Mutating a minibinder against a bacterial regulator protein

The target is a bacterial Regulator of RNA terminal phosphate cyclase domain-containing protein, possibly just one domain of it.

Target sequence: MKPIITFGFLGSTLDRAQGAERWSKWRPTVAMCQQEDLLISRLELLVEPKFAGLAKSVVADIAKVSPETQVVVHEFALKDPWDFQEVYERLYDFVRGYDFQAEKEDYLIHLTTGTHVAQICWFLLNEANFIPARLLQTSTSRSMTGFPHALRRSRSARWIS

Starting binder sequence: HPSRRRRIRIYREIIRRIRKFFPGLPELADILVQNVADKNFISYFRSLYESVKRIARGNPRLIRIADDIKRLLDSLRSRGLFDYPID

Structure prediction before any mutation:
Amino acid sequence: MKPIITFGFLGSTLDRAQGAERWSKWRPTVAMCQQEDLLISRLELLVEPKFAGLAKSVVADIAKVSPETQVVVHEFALKDPWDFQEVYERLYDFVRGYDFQAEKEDYLIHLTTGTHVAQICWFLLNEANFIPARLLQTSTSRSMTGFPHALRRSRSARWIS
Amino acid sequence: HPSRRRRIRIYREIIRRIRKFFPGLPELADILVQNVADKNFISYFRSLYESVKRIARGNPRLIRIADDIKRLLDSLRSRGLFDYPID
């Protein structure tokens, strides 16, 4: 079975939490690594520099819940995260410089933590066949054991708004 | 209340048309639907159309997506959904 490699932006709002209560909050990037039926071997995490501190906390938490997941942090500087052209060009450059090994690895793109601009840019790159990946949306669900959320591998997941 | 009921029907019609125009691209439709509640969503969709058209660079799948966005905008205008005040 091929290891699963997932790309995604750090959710500056959705993944944000401090203190012990963070374990009670749905943080999509961390929760994605807590799924029993989905082992992410490597997470390529795109991080704007001003959220480097949050990234460090999220990486440490992933190491606690999924030591099998290698997290690679990529600095992703944007002047305006709502500018389609800037986000597309920066993401295109990242993808074109990435060494895809599709015969050895399976790729997912986690859309949920991105801005709507980032989500569309990922979608356009994938639709244009620049990324050999499947799209992943996640959402919360209540488990039978009272856990606050569960990850769904689905193309039709929802934002909480 | 009749004005609330009418506003809800208009939002549902806009969402239905978004999904109608992207039947093979449900992920794109879902992203677009998330933005319908923004009172500036028409400006957002126009900006998206222009951006996709610019980045397509002859890619036939991206050109088709741009054309579909334009057809959606034309459909919304022809039904008068552009001029509805969305508060």

Every structure and every change in binding described here is a prediction, not a measurement.

How does S51→F, in the binder's third helix, look for binding? Very promising: predicted binding improves greatly, and this variant becomes the parent sequence. Serine touches only target F84, whereas phenylalanine also reaches target Q85, Y88 and L124. The ring probably fills a largely hydrophobic patch that a small polar side chain leaves open. The binder also shifts, bringing its E27, I31 and Y44 against target L111, H116 and I120, respectively, while its L62 leaves target L124.

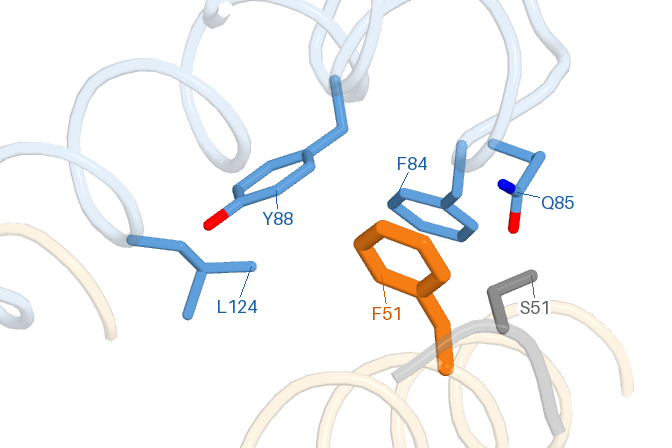
S51→F beside target F84, Q85, Y88 and L124, with the old side chain gray, the new one orange and target residues blue. In every panel, a dashed line is a polar contact in that particular model; only those that persist from model to model count as bonds in the text.

What's the likely effect of R54→T, a turn further along that helix? Likely no real change in binding, so the parent sequence stays. Arginine hydrogen-bonds to target Q85, while the shorter threonine makes no lasting contact. Binder I55 gains target L124 as binder Y44 loses target I120. The hydrogen bond appears dispensable.

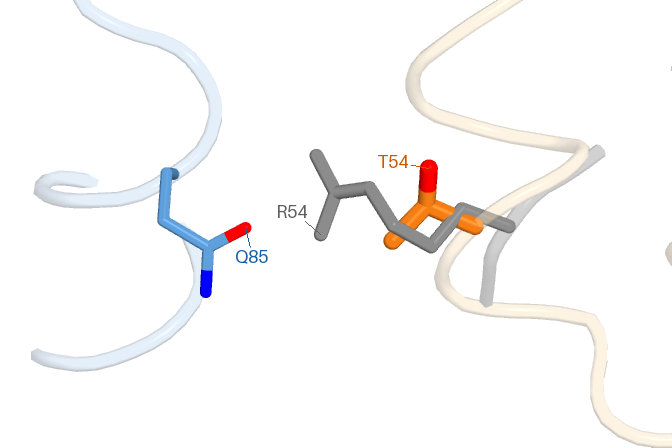
R54→T beside target Q85.

Relative to the parent sequence, would F51→M with R61→N be expected to raise or lower binding? Lower it, most likely, and neither is kept. Methionine retains target F84, Y88 and L124 but loses Q85. In the binder's fourth helix, R61 lies against target E127 and hydrogen-bonds to target N129; asparagine instead bonds to the E127 backbone. A flexible methionine may fill the patch less well than a ring, though either mutation could be responsible.

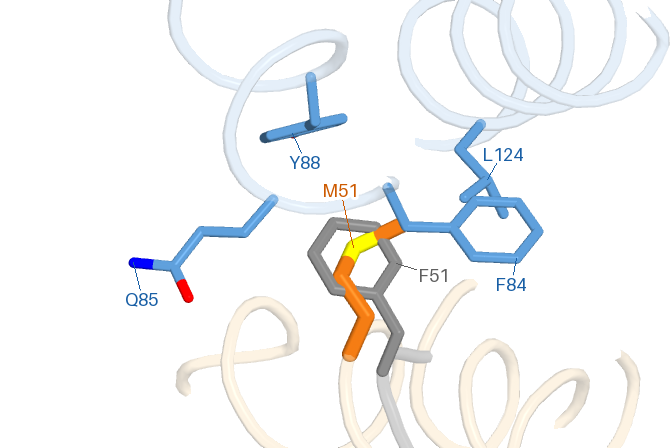
F51→M beside target F84, Q85, Y88 and L124.

Does the variant with N35→K and F51→Y show enhanced predicted affinity over the parent sequence? No, greatly diminished, and it is set aside. In the binder's second helix, N35 hydrogen-bonds to target H116, which lysine only grazes. Tyrosine keeps target F84, Q85 and Y88 but loses L124. Its hydroxyl may be awkward to accommodate, but this step cannot separate that from the lost hydrogen bond.

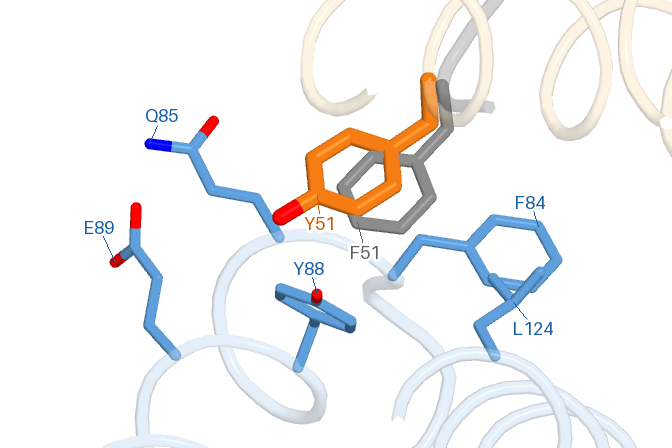
F51→Y beside target F84, Q85, Y88, E89 and L124.

How do E27→Q and I31→F, both in the second helix, look for binding? Poor; predicted binding deteriorates sharply, and both are dropped. Glutamate rests against target L111, F123, L135 and Q137, of which the neutral glutamine keeps only F123. Phenylalanine preserves isoleucine's contacts with target H116 and I120 but loses Q119. The missing charge, the bulkier ring or both may seat this helix less snugly.

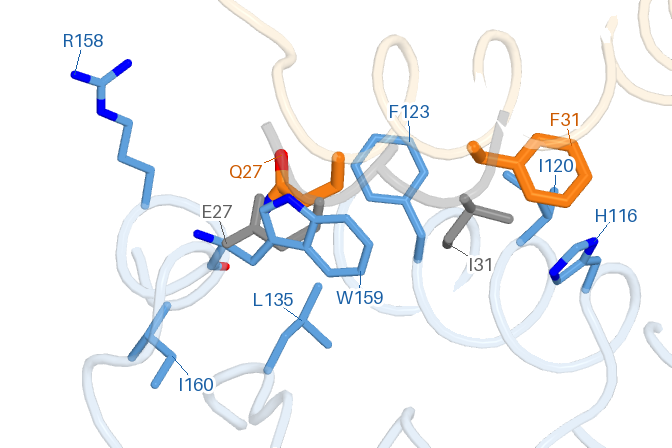
E27→Q and I31→F beside target H116, I120, F123, L135, R158, W159 and I160.

What's the likely effect of G24→S, in a binder loop? Binding likely stays much the same, and glycine is retained. Neither residue has a persistent contact with the target, so a small polar side chain here seems to have little to add or disturb.

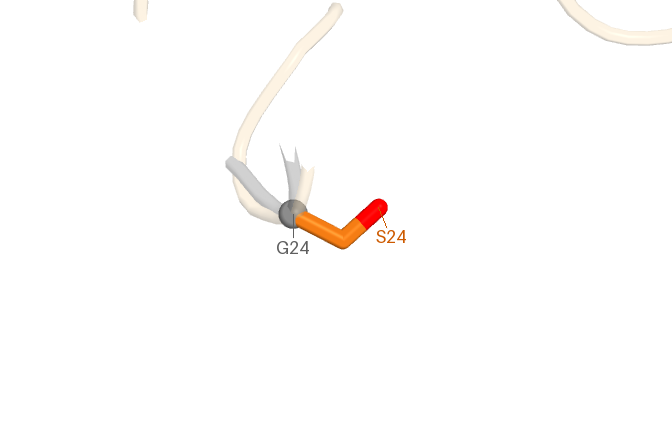
G24→S, with no target residue near enough to be drawn.

Would L32→Y, F51→M and R54→P together be expected to raise or lower binding? Lower it substantially, most likely, so the parent sequence stands. There, binder L32 brushes target I120, binder F51 covers the patch around target F84, and binder R54 bonds to target Q85. The variant cannot be placed reliably on the target, leaving its contacts unknown. Since threonine is tolerated at position 54, proline's tendency to break helices is a more plausible problem than the lost bond, although the other mutations may contribute.

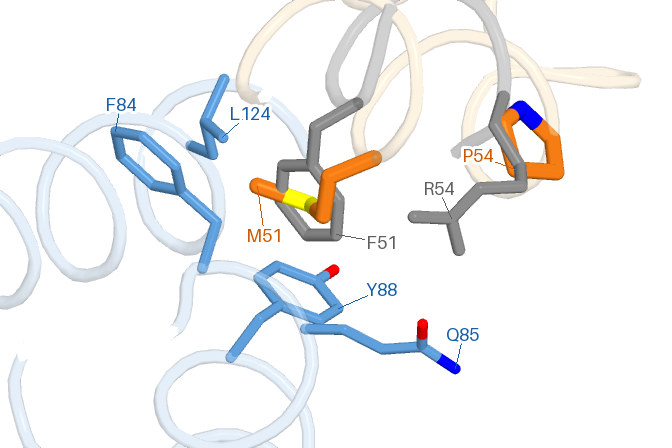
F51→M and R54→P beside target F84, Q85, Y88 and L124.

Does the variant with Q34→R and S47→R show enhanced predicted affinity? Yes, enhanced, and it becomes the parent sequence. On the binder's second helix, Q34 only skims target H116 and Q119, whereas arginine hydrogen-bonds to Q119. On the third, S47 hardly reaches target F84, whereas arginine lies against it. Binder D30 also gains a hydrogen bond to target Q137, though binder Y44 loses target I120. Longer side chains seem to bridge gaps here, but neither mutation is tested alone.

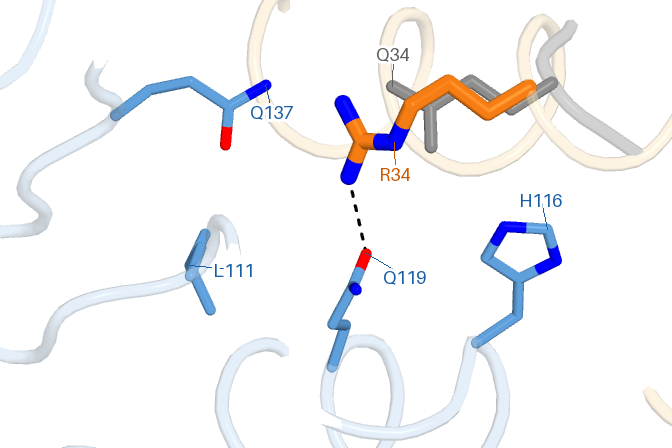
Q34→R beside target L111, H116, Q119 and Q137.

How do L25→V and F51→W look for binding? Poor; modelled binding deteriorates, and the parent sequence is unchanged. At loop position 25, valine touches target F123 just as leucine does. Tryptophan keeps target F84, Q85 and Y88 but, like tyrosine, loses L124. This suggests that ring shape matters more than size at position 51, although the smaller valine could also carry a cost.

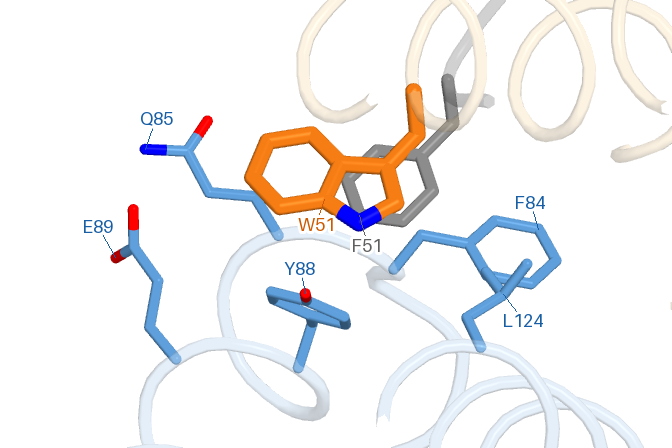
F51→W beside target F84, Q85, Y88, E89 and L124.

What's the likely effect of combining E27→R, L48→A and R61→H? Likely a large loss in binding, and none is carried forward. In the parent sequence, E27 meets target L111, F123 and L135, L48 in the third helix meets target F84 and I120, and R61 forms a salt bridge with target E127. No dependable arrangement emerges for the variant. Reversing a charge, shrinking a hydrophobic side chain and weakening a salt bridge are all possible causes.

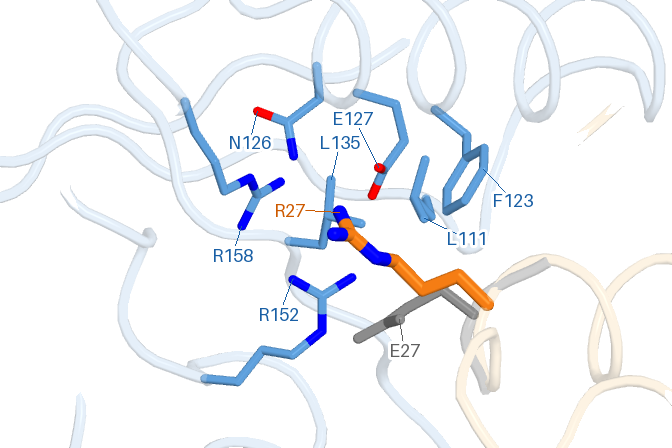
E27→R, with the variant laid onto the parent's pose, beside target L111, F123, N126, E127, L135, R152 and R158.

Relative to the parent sequence, would N35→A, Y44→M and Y84→A be expected to raise or lower binding? Raise it, most likely, and all three are kept. Alanine at 35 still touches target H116 but gives up asparagine's hydrogen bond. In the third helix, methionine loses tyrosine's bond to the target H116 backbone, keeps target F84 and adds I120. Binder position 84, in a loop, has no stable target contact either way.

Meanwhile, new hydrogen bonds link binder D38 to target H116 and binder R47 to the backbone of target W82. A pliable, nonpolar methionine may suit this hydrophobic surface and let its neighbors settle, but the gain belongs to the whole step.

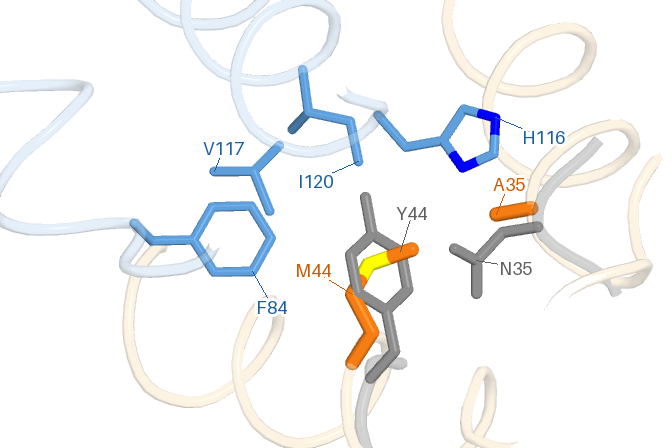
Y44→M and N35→A beside target F84, H116, V117 and I120.

Does the variant with L48→H and R61→I show enhanced computed affinity? No, severely diminished, and it is discarded. In the parent sequence, L48 sits against target F84 and I120, and R61 against target E127. The variant's position on the target is too uncertain to assign contacts. Plausibly, polar histidine suits the hydrophobic site poorly, and isoleucine offers nothing to the acidic one.

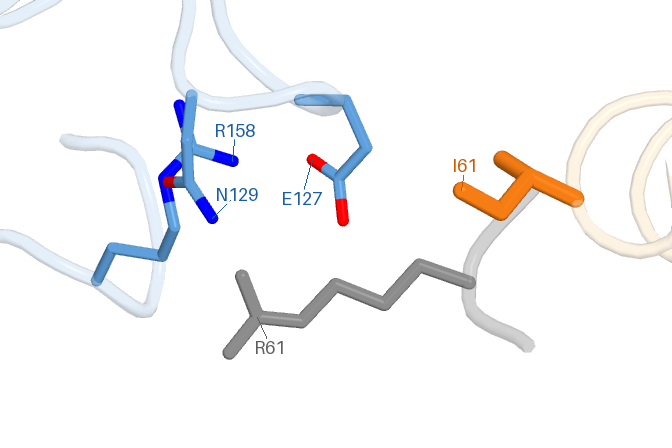
R61→I, with the variant overlaid on the parent's pose, beside target E127, N129 and R158.

How does D38→R, in a binder loop, look for binding? Unremarkable, with predicted binding about the same, so aspartate stays. Arginine trades the hydrogen bond to target H116 for packing against target W82 and H116. Elsewhere, binder D30 and R34 lose their bonds to target Q137, and binder M44 loses target I120. The gains and losses may roughly cancel.

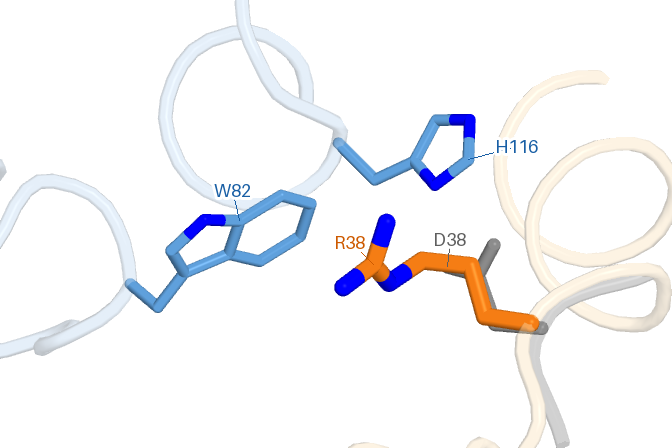
D38→R beside target W82 and H116.

What's the likely effect of A35→T with N59→Y? Likely no real change in binding, and neither is adopted. Threonine touches target H116 as alanine does. At loop position 59, asparagine scarcely meets target A128, while tyrosine rests on target A128 and F130. Binder L62 also gains target A128, but binder D38 loses its bond to target H116, which may offset the added packing.

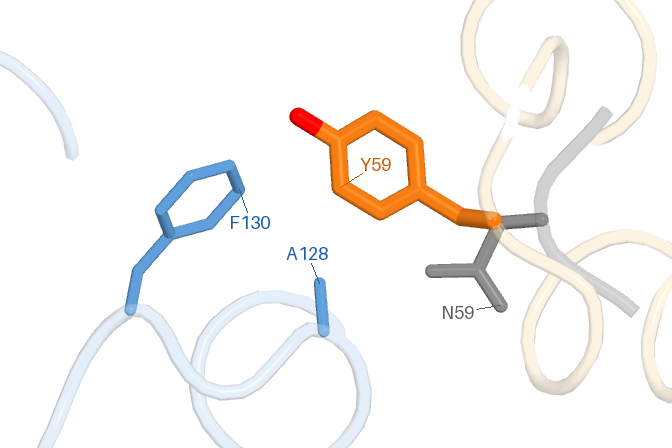
N59→Y beside target A128 and F130.

Would D30→A, L48→F and F51→R be expected to raise or lower binding? Lower it greatly, most likely, so the parent sequence remains. There, D30 hydrogen-bonds to target Q137, while L48 and F51 together cover target F84, Q85, Y88, I120 and L124. The variant yields no trustworthy bound structure, so any explanation is inference: alanine cannot make that bond, phenylalanine may crowd position 48, and arginine would bring charge into a mostly nonpolar patch.

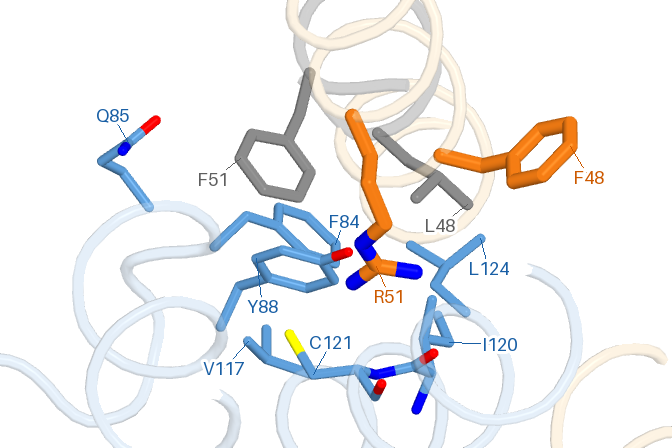
F51→R and L48→F, with the variant laid onto the parent's pose, beside target F84, Q85, Y88, V117, I120, C121 and L124.

Does the variant with L25→F and D68→S show enhanced predicted affinity over the parent sequence? Yes, enhanced, and both mutations are kept. At loop position 25, leucine touches only target F123, while phenylalanine extends to target E127 as well. Position 68, in the fourth helix, makes no lasting target contact as either residue. Binder L28 gains target I120, while binder E27 and I65 lose target L111 and E127, respectively. Aromatic packing against target F123 is a plausible explanation, though an indirect effect of serine cannot be excluded.

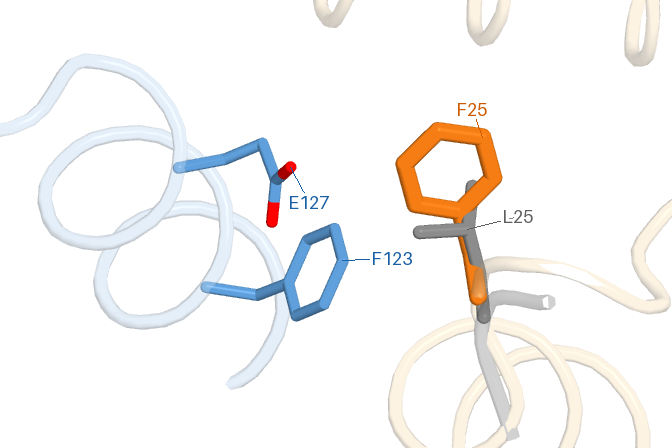
L25→F beside target F123 and E127.

That variant is the best design overall, with a confidently modelled interface and far better predicted binding than the start. It carries L25→F, Q34→R, N35→A, Y44→M, S47→R, S51→F, D68→S and Y84→A.

Final binder sequence: HPSRRRRIRIYREIIRRIRKFFPGFPELADILVRAVADKNFISMFRRLYEFVKRIARGNPRLIRIADSIKRLLDSLRSRGLFDAPID

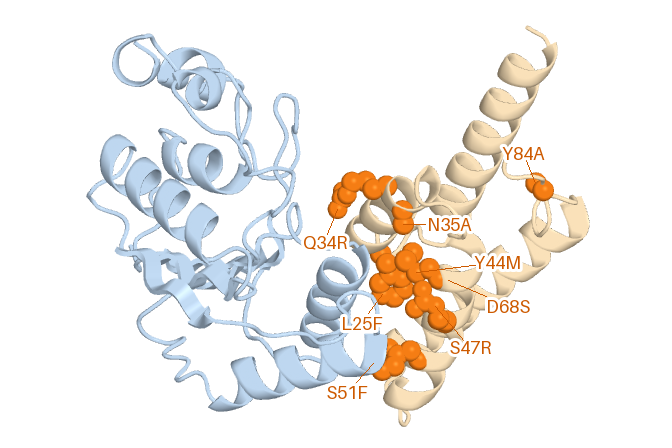
The final complex, with the target pale blue, the binder pale orange and the side chains that differ from the start as orange spheres.

The predictions favor a binder that covers the hydrophobic surface formed by target F84, Y88, I120, F123 and L124. Phenylalanine at binder position 51 has the clearest support, as the only gain traced to a single mutation. Around it, the favored design uses nonpolar M44, L48, V52 and I55, with F25, L28 and I31 extending the cover over target I120 and F123. Its polar contacts pair binder E27 with target F123 and L135, D30 with target Q137, R34 with target Q119 and Q137, R47 with the target W82 backbone, and R61 with target E127. Some substitutions appear tolerated at binder positions 24, 35, 38, 54 and 59.

The predictions disfavor variants that replace binder F51, even with another aromatic residue, that change E27, I31, L48 or R61, or that put proline in the third helix. Each of those losses comes from mutations made together, so the share due to any one position remains uncertain.